# A minibinder against the PadR domain protein of Acidilobus

A tryptophan set in a loop was the most distinctive residue of this site, which lay on a transcription regulator PadR N-terminal domain-containing protein from Acidilobus. The site also took in a polar loop near the start of the chain and helices bearing both hydrophobic and charged side chains. The binder was a miniprotein of 93 residues.

Target sequence: MQREAAEVTGSTRYRDTLIWLMLLILSQRPMHGYEIIKRIKDITASQWKPAAGSIYPLLSYMKDLGLIDVVVVEEEGVRGGRKIVYALTDRGWQQLNEILARKVQIYANFLDLIADSSLKALEEHGFADSAKALRTKLLEWATQFQKRLAEG

Starting binder sequence: MTKDEKRRLQYAGVIEGIKKSNSASPEVVALLEDALSKGDFKAFRKIARVNLLDPNEPDEGDSEEGVSTFLVKLVFVYDDIIFHYVRYMRRVQ

All structures and binding outcomes described here were computed predictions, not measurements. Each candidate was made from the running best, initially the starting design, and compared with it.

Candidate 1. I82G removed the side chain of Ile82, in helix 5 of the binder, which had rested against the target's Phe110. Here the substitution raised predicted binding, and it was carried forward. Gly82 only grazed Phe110, but the binder's Val86 now met that ring. The binder's Asp79 lost a salt bridge to target Lys103, and its Arg90 lost a hydrogen bond to target Ser117. Removing bulk may have let the helix settle differently, although the contacts alone did not explain the gain.

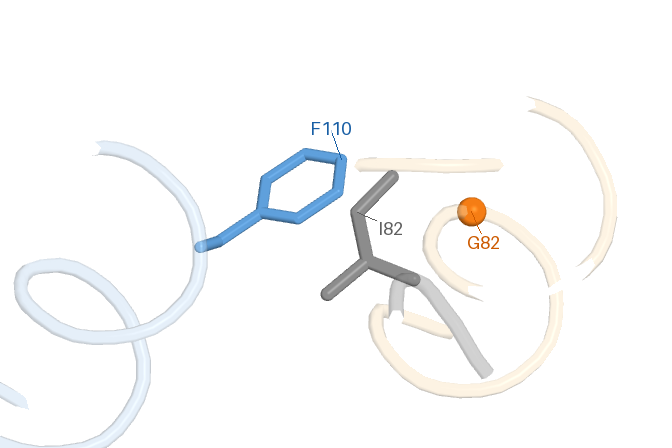
I82G is shown beside target Phe110, with the old side chain in gray, the new residue in orange and the target in blue. In every panel, a dashed line is a polar contact in that particular model; the discussion ignores those that don't recur across predictions.

Candidate 2. P58Y put tyrosine in place of Pro58, a binder loop residue with no lasting contact with the target. The prediction placed this candidate far behind the running best, and it was set aside. No reliable bound arrangement emerged, so there were no new contacts to interpret. Proline restricts the backbone, and it may have held the loop in a shape that presented the neighbouring binder residues Asp54 and Glu57 to the target.

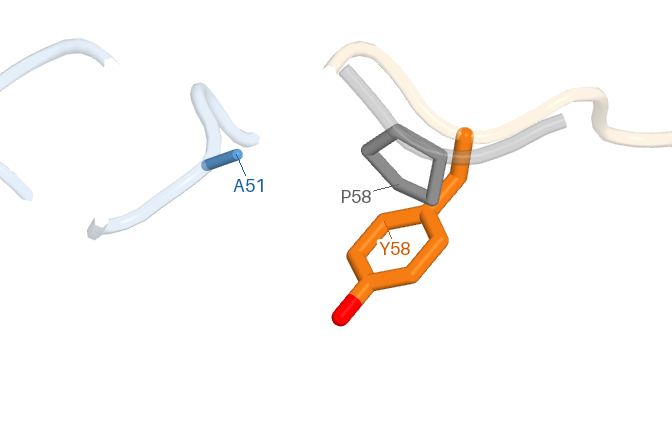
P58Y is shown with target Ala51.

Candidate 3. V72F enlarged Val72, in binder helix 4, which had touched the target's Gln47. The substitution amounted to an upgrade in modelled binding and joined I82G in the running best. Phe72 kept the contact with Gln47 and also reached target Thr44 and Trp48, while the binder's Asn56 came against target Gly53. The aromatic ring probably covered nonpolar surface around the tryptophan that valine was too short to reach.

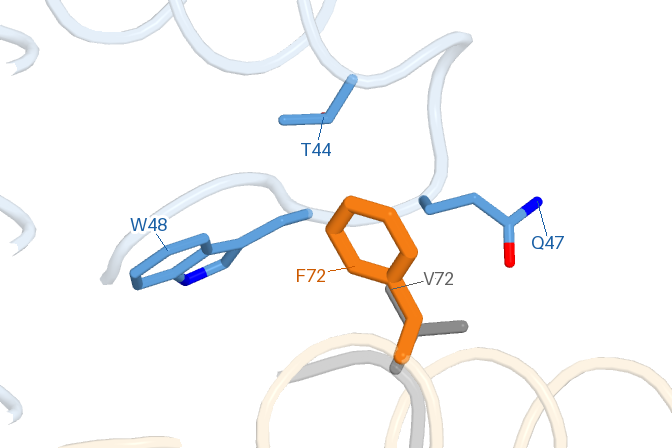
V72F is shown with target Thr44, Gln47 and Trp48.

Candidate 4. T69K and D79P were made together. Thr69, in binder helix 4, had hydrogen-bonded to the backbone of target Gln47, while Asp79, at the start of helix 5, had formed a salt bridge with target Arg13 and touched Ile106. Predicted binding strength was far higher than for the running best, and both substitutions were kept. Lys69 lay along Gln47, and Pro79 sat against target Ile106 and Tyr107. New hydrogen bonds joined the binder's Asp54 to the backbone of target Gly10, and its Glu57 to target Trp48. Proline suits the first turn of a helix and may have matched this hydrophobic patch better than a carboxylate, but neither substitution was tried alone, so the credit could not be divided.

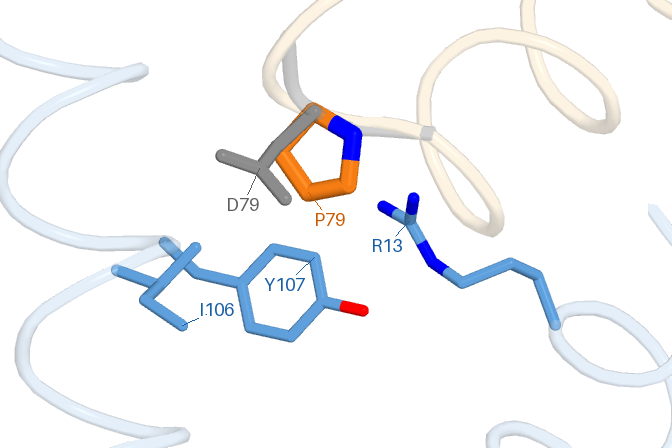
D79P is shown with target Arg13, Ile106 and Tyr107.

Candidate 5. D54L replaced the binder's loop residue Asp54, which had hydrogen-bonded to the target's Thr9, Ser54 and Gly10 backbone while nestling against Thr9, Gly10 and Tyr14. In silico, the substitution sharply lowered the expected affinity, and the running best stood. Leu54 touched target Tyr14 and Ser54 but made no hydrogen bonds. Its binder neighbours also lost bonds to the target: Leu53 to the Ser11 backbone, Asn56 to Thr9 and Glu57 to Tyr14. Since leucine resembles aspartate in shape, the likely cause was the loss of a polar group that organised this whole stretch.

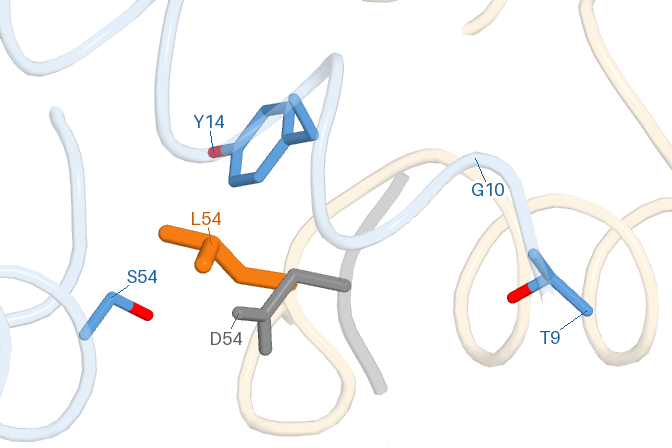
D54L is shown with target Thr9, Gly10, Tyr14 and Ser54.

Candidate 6. F72K put lysine in place of the helix 4 phenylalanine that had spanned target Thr44, Gln47 and Trp48. Here computed binding fell steeply, and Phe72 was retained. Lys72 touched only Gln47, as valine had. Farther away, the binder's Lys69 left target Gln47, its Val86 left target Phe110, and its Arg90 lost a salt bridge to target Glu124. A flexible, charged chain was apparently a poor replacement for a broad ring beside the tryptophan.

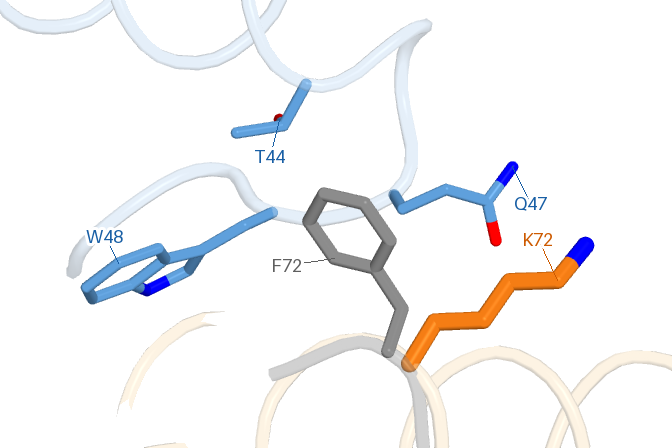
F72K is shown with target Thr44, Gln47 and Trp48.

Candidate 7. E57L changed the binder's loop residue Glu57, which had leaned on target Tyr14 and hydrogen-bonded to both Tyr14 and Trp48. If tested, this candidate was expected to come out level with the running best, and it was not adopted. Leu57 still lay against Tyr14 without those bonds, and the binder's Asn56 exchanged a bond to the backbone of target Gly53 for one to target Ser54. Covering the tyrosine may have been enough at this position, where hydrogen bonds seemed more dispensable than at binder position 54.

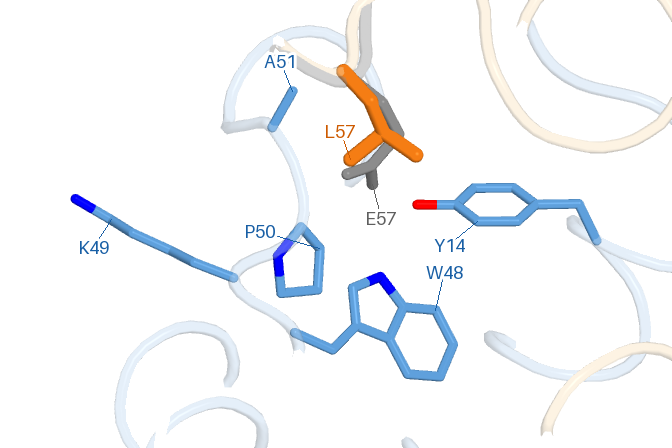
E57L is shown with target Tyr14, Trp48, Lys49, Pro50 and Ala51.

Candidate 8. D54R reversed the charge of the binder's Asp54, the loop residue bonded to target Thr9, Gly10 and Ser54. The substitution counted as a downgrade in predicted binding and was dropped. Arg54 lay against target Thr9, Gly10, Tyr14 and Ser54, kept a hydrogen bond to Ser54 and added one to the Val8 backbone. The bonds to Thr9 and Gly10 were gone, however, as were some made by the binder's Asn56 and Glu57. Partial preservation of the polar network may explain why arginine cost less than leucine.

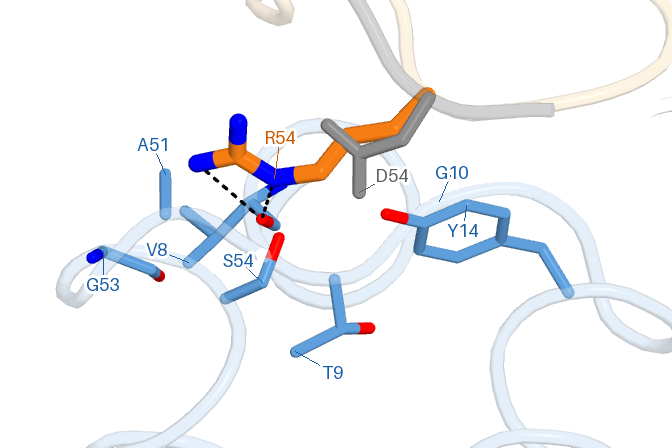
D54R is shown with target Val8, Thr9, Gly10, Tyr14, Ala51, Gly53 and Ser54.

Candidate 9. D54I placed a branched hydrocarbon at the same binder position, where aspartate had engaged target Thr9, Gly10, Tyr14 and Ser54. Modelled binding strength was far lower than for the running best, so Asp54 stayed. Ile54 touched only Tyr14, and the binder's Asn56 lost its hydrogen bonds to target Thr9 and Gly53. Together with leucine and arginine, this suggested that the spot favoured a compact hydrogen-bond acceptor, for which hydrophobic contact could not compensate.

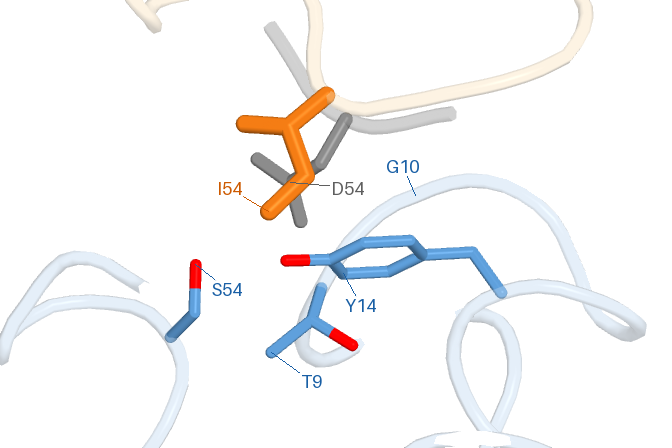
D54I is shown with target Thr9, Gly10, Tyr14 and Ser54.

Candidate 10. F83Y added a hydroxyl to Phe83, in binder helix 5, which had rested on target Leu113. In silico, the expected affinity was essentially unaltered, and the running best remained. Tyr83 made the same contact, and nothing else changed at the interface. The hydroxyl found no bonding partner on the target and presumably caused no crowding.

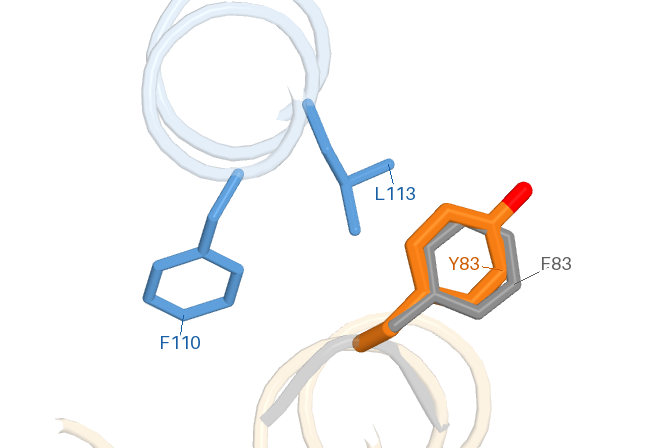
F83Y is shown with target Phe110 and Leu113.

Candidate 11. Y78L replaced Tyr78, in the loop between binder helices 4 and 5, which had hydrogen-bonded to target Ser11 and lain against Arg13. Here the substitution lowered predicted binding and was not kept. Leu78 still touched Arg13 but could not bond to Ser11. The binder's Val77 gained contacts with target Thr17 and Trp48, but its Asp54 loosened its hold on target Thr9 and Gly10, and its Phe76 left Thr17. Tyrosine probably helped to secure the target loop that Asp54 also bound.

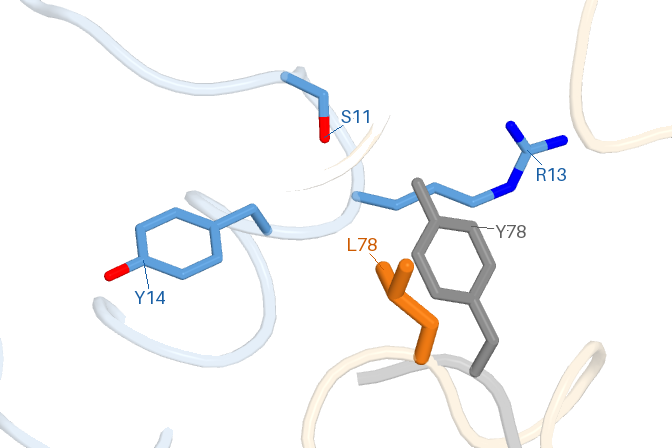
Y78L is shown with target Ser11, Arg13 and Tyr14.

Candidate 12. Y78R exchanged the same binder tyrosine, the partner of target Ser11 and Arg13, for arginine. If tested, this candidate was expected to trail the running best, which kept Tyr78. Arg78 bonded to the backbone of target Gly10 and touched Arg13 and Tyr14, bringing its positive charge close to that of Arg13. The binder's Asp54 lost its bonds to target Thr9 and Gly10. Repulsion may have contributed, but the losses shared with leucine, the Ser11 bond and part of the Asp54 network, offered an explanation for both.

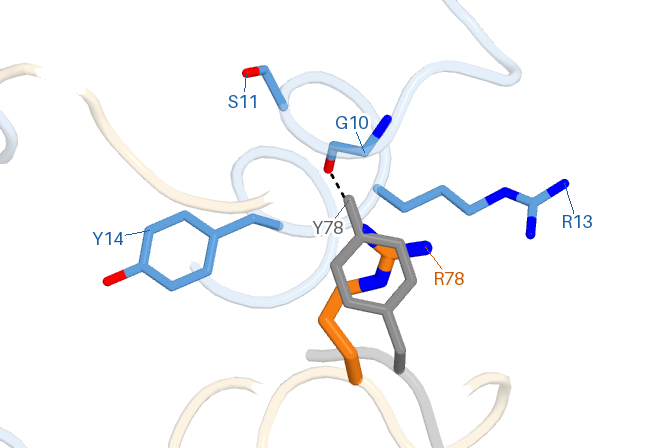
Y78R is shown with target Gly10, Ser11, Arg13 and Tyr14.

Candidate 13. E64D shortened Glu64, a residue of binder helix 4 that had made no persistent contact with the target. The substitution was neutral for computed binding and was not carried forward. Asp64 likewise stayed clear of the target. Keeping the same charge at a position outside the interface presumably left recognition undisturbed.

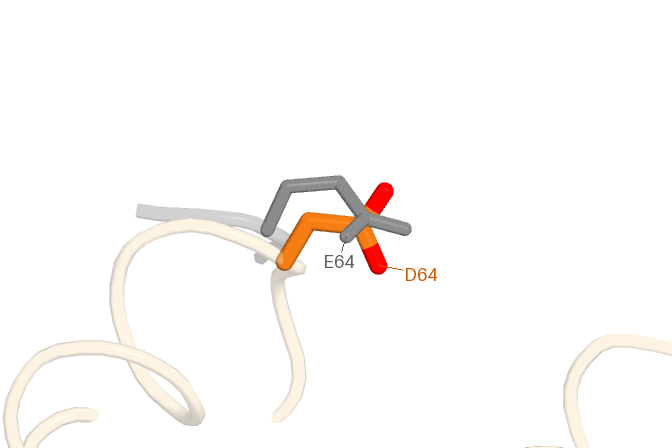
E64D is shown with no target residue near enough to be drawn.

Candidate 14. F72N and K73Y altered adjacent residues of binder helix 4, where Phe72 had covered target Thr44, Gln47 and Trp48, and Lys73 had lain against Trp48. Predicted binding strength was far below that of the running best, and neither was kept. Asn72 touched and hydrogen-bonded to Gln47 alone, while Tyr73 met target Tyr14 and Trp48. The two effects could not be separated, but the result fitted the pattern of valine and lysine, which also failed to reach Thr44 and Trp48 from position 72. A ring at the next position did not rescue this candidate.

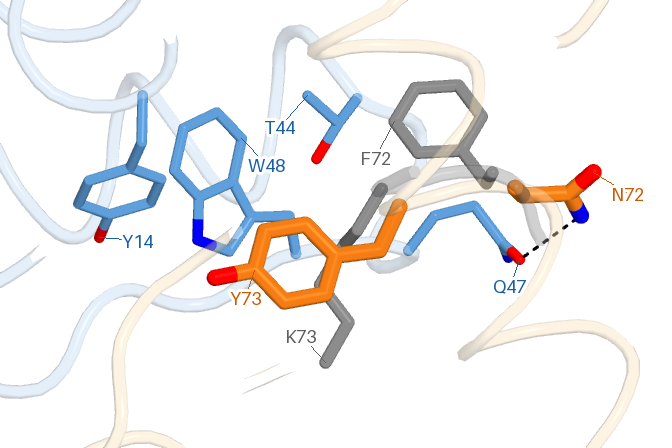
F72N and K73Y are shown with target Tyr14, Thr44, Gln47 and Trp48.

Candidate 15. F83K put a charged chain in place of the helix 5 ring that had contacted target Leu113. In silico, the substitution left the expected affinity about where it was, and Phe83 stayed. Lys83 still touched Leu113, probably through its methylene groups, although the binder's Val86 lost contact with target Phe110. With tyrosine also tolerated, this position seemed to have no particular need for phenylalanine.

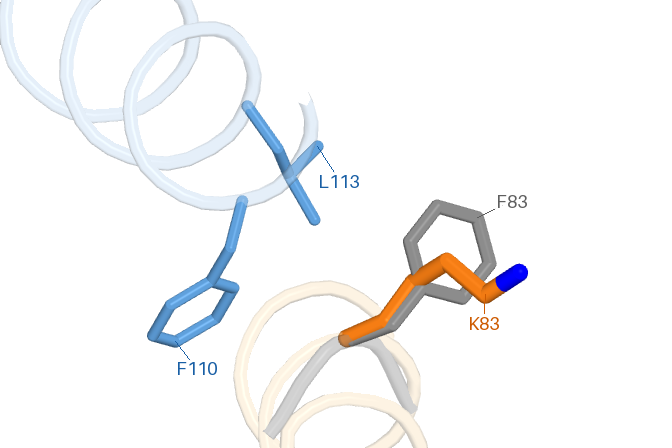
F83K is shown with target Phe110 and Leu113.

Candidate 16. R90M removed the charge of Arg90, in binder helix 5, which had lain against target Lys120 and formed a salt bridge with Glu124. Here modelled binding held steady, and the running best was unchanged. Met90 touched target Ser117 instead, and the binder's Phe76 lost contact with target Leu21. The salt bridge apparently added little, as is common when water competes for charged groups at the edge of an interface.

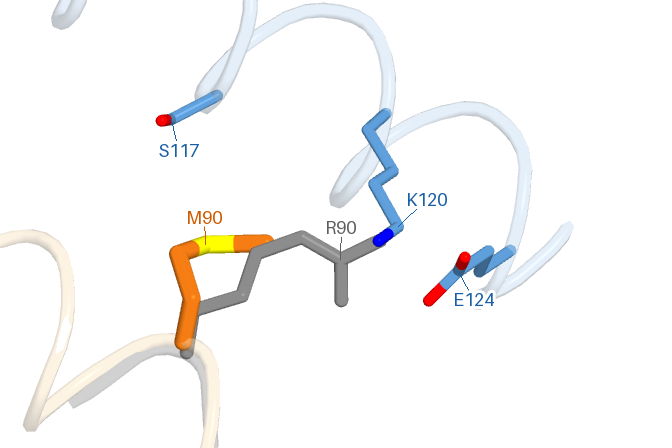
R90M is shown with target Ser117, Lys120 and Glu124.

Candidate 17. N51M and K73Q were combined. Asn51, in binder helix 3, had only brushed target Ser11, and Lys73, in helix 4, had rested on target Trp48. The prediction put this candidate level with the running best, and neither substitution was adopted. Met51 remained just as marginal, while Gln73 kept the tryptophan contact and added a hydrogen bond to the backbone of target Gln47. The binder's Arg90 also drew near the like charge of target Lys120. Both positions seemed tolerant, although opposing effects could have cancelled.

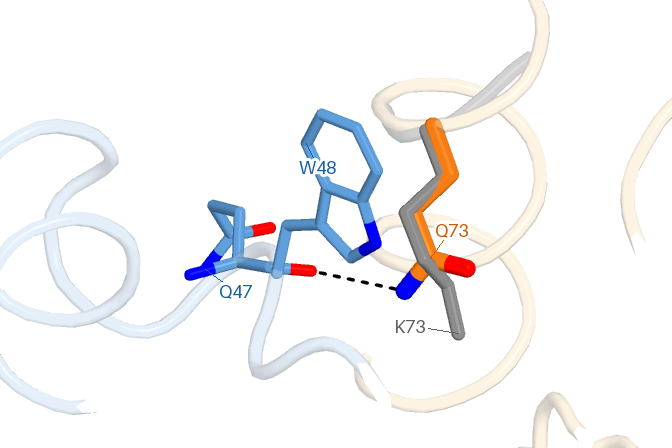
K73Q is shown with target Gln47 and Trp48.

The best design overall was candidate 4, which carried T69K, V72F, D79P and I82G. It was predicted to bind far better than the starting design, and its interface was modelled with confidence.

Final binder sequence: MTKDEKRRLQYAGVIEGIKKSNSASPEVVALLEDALSKGDFKAFRKIARVNLLDPNEPDEGDSEEGVSKFLFKLVFVYPDIGFHYVRYMRRVQ

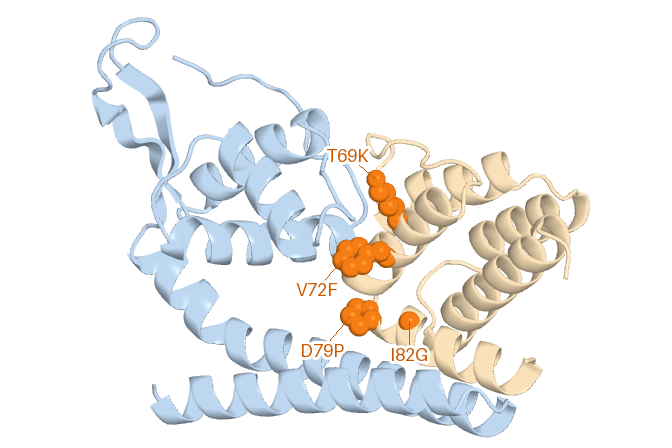
The whole final complex is shown with the target in pale blue, the binder in pale orange and the side chains that differ from the start as orange spheres.

The predictions favoured a binder that combined polar recognition of the target's Thr9 to Ser11 loop with aromatic cover beside its Trp48. That meant aspartate at binder position 54 for hydrogen bonds, tyrosine at 78 to reach target Ser11, and phenylalanine at 72 to span target Thr44, Gln47 and Trp48. They also favoured glycine over isoleucine at 82, and Lys69 with Pro79 as a pair. The binder's Phe76 and Val77 lay broadly against the target's helices, and its Asp80 paired with target Arg13, but these positions were never varied.

Binder positions 57, 64, 83 and 90 accepted the substitutions tried, as did 51 and 73 when changed together to methionine and glutamine. The predictions argued against hydrophobic residues or arginine at 54, smaller or polar residues at 72, leucine or arginine at 78, and tyrosine in place of the binder's Pro58, even though that proline had no lasting contact with the target.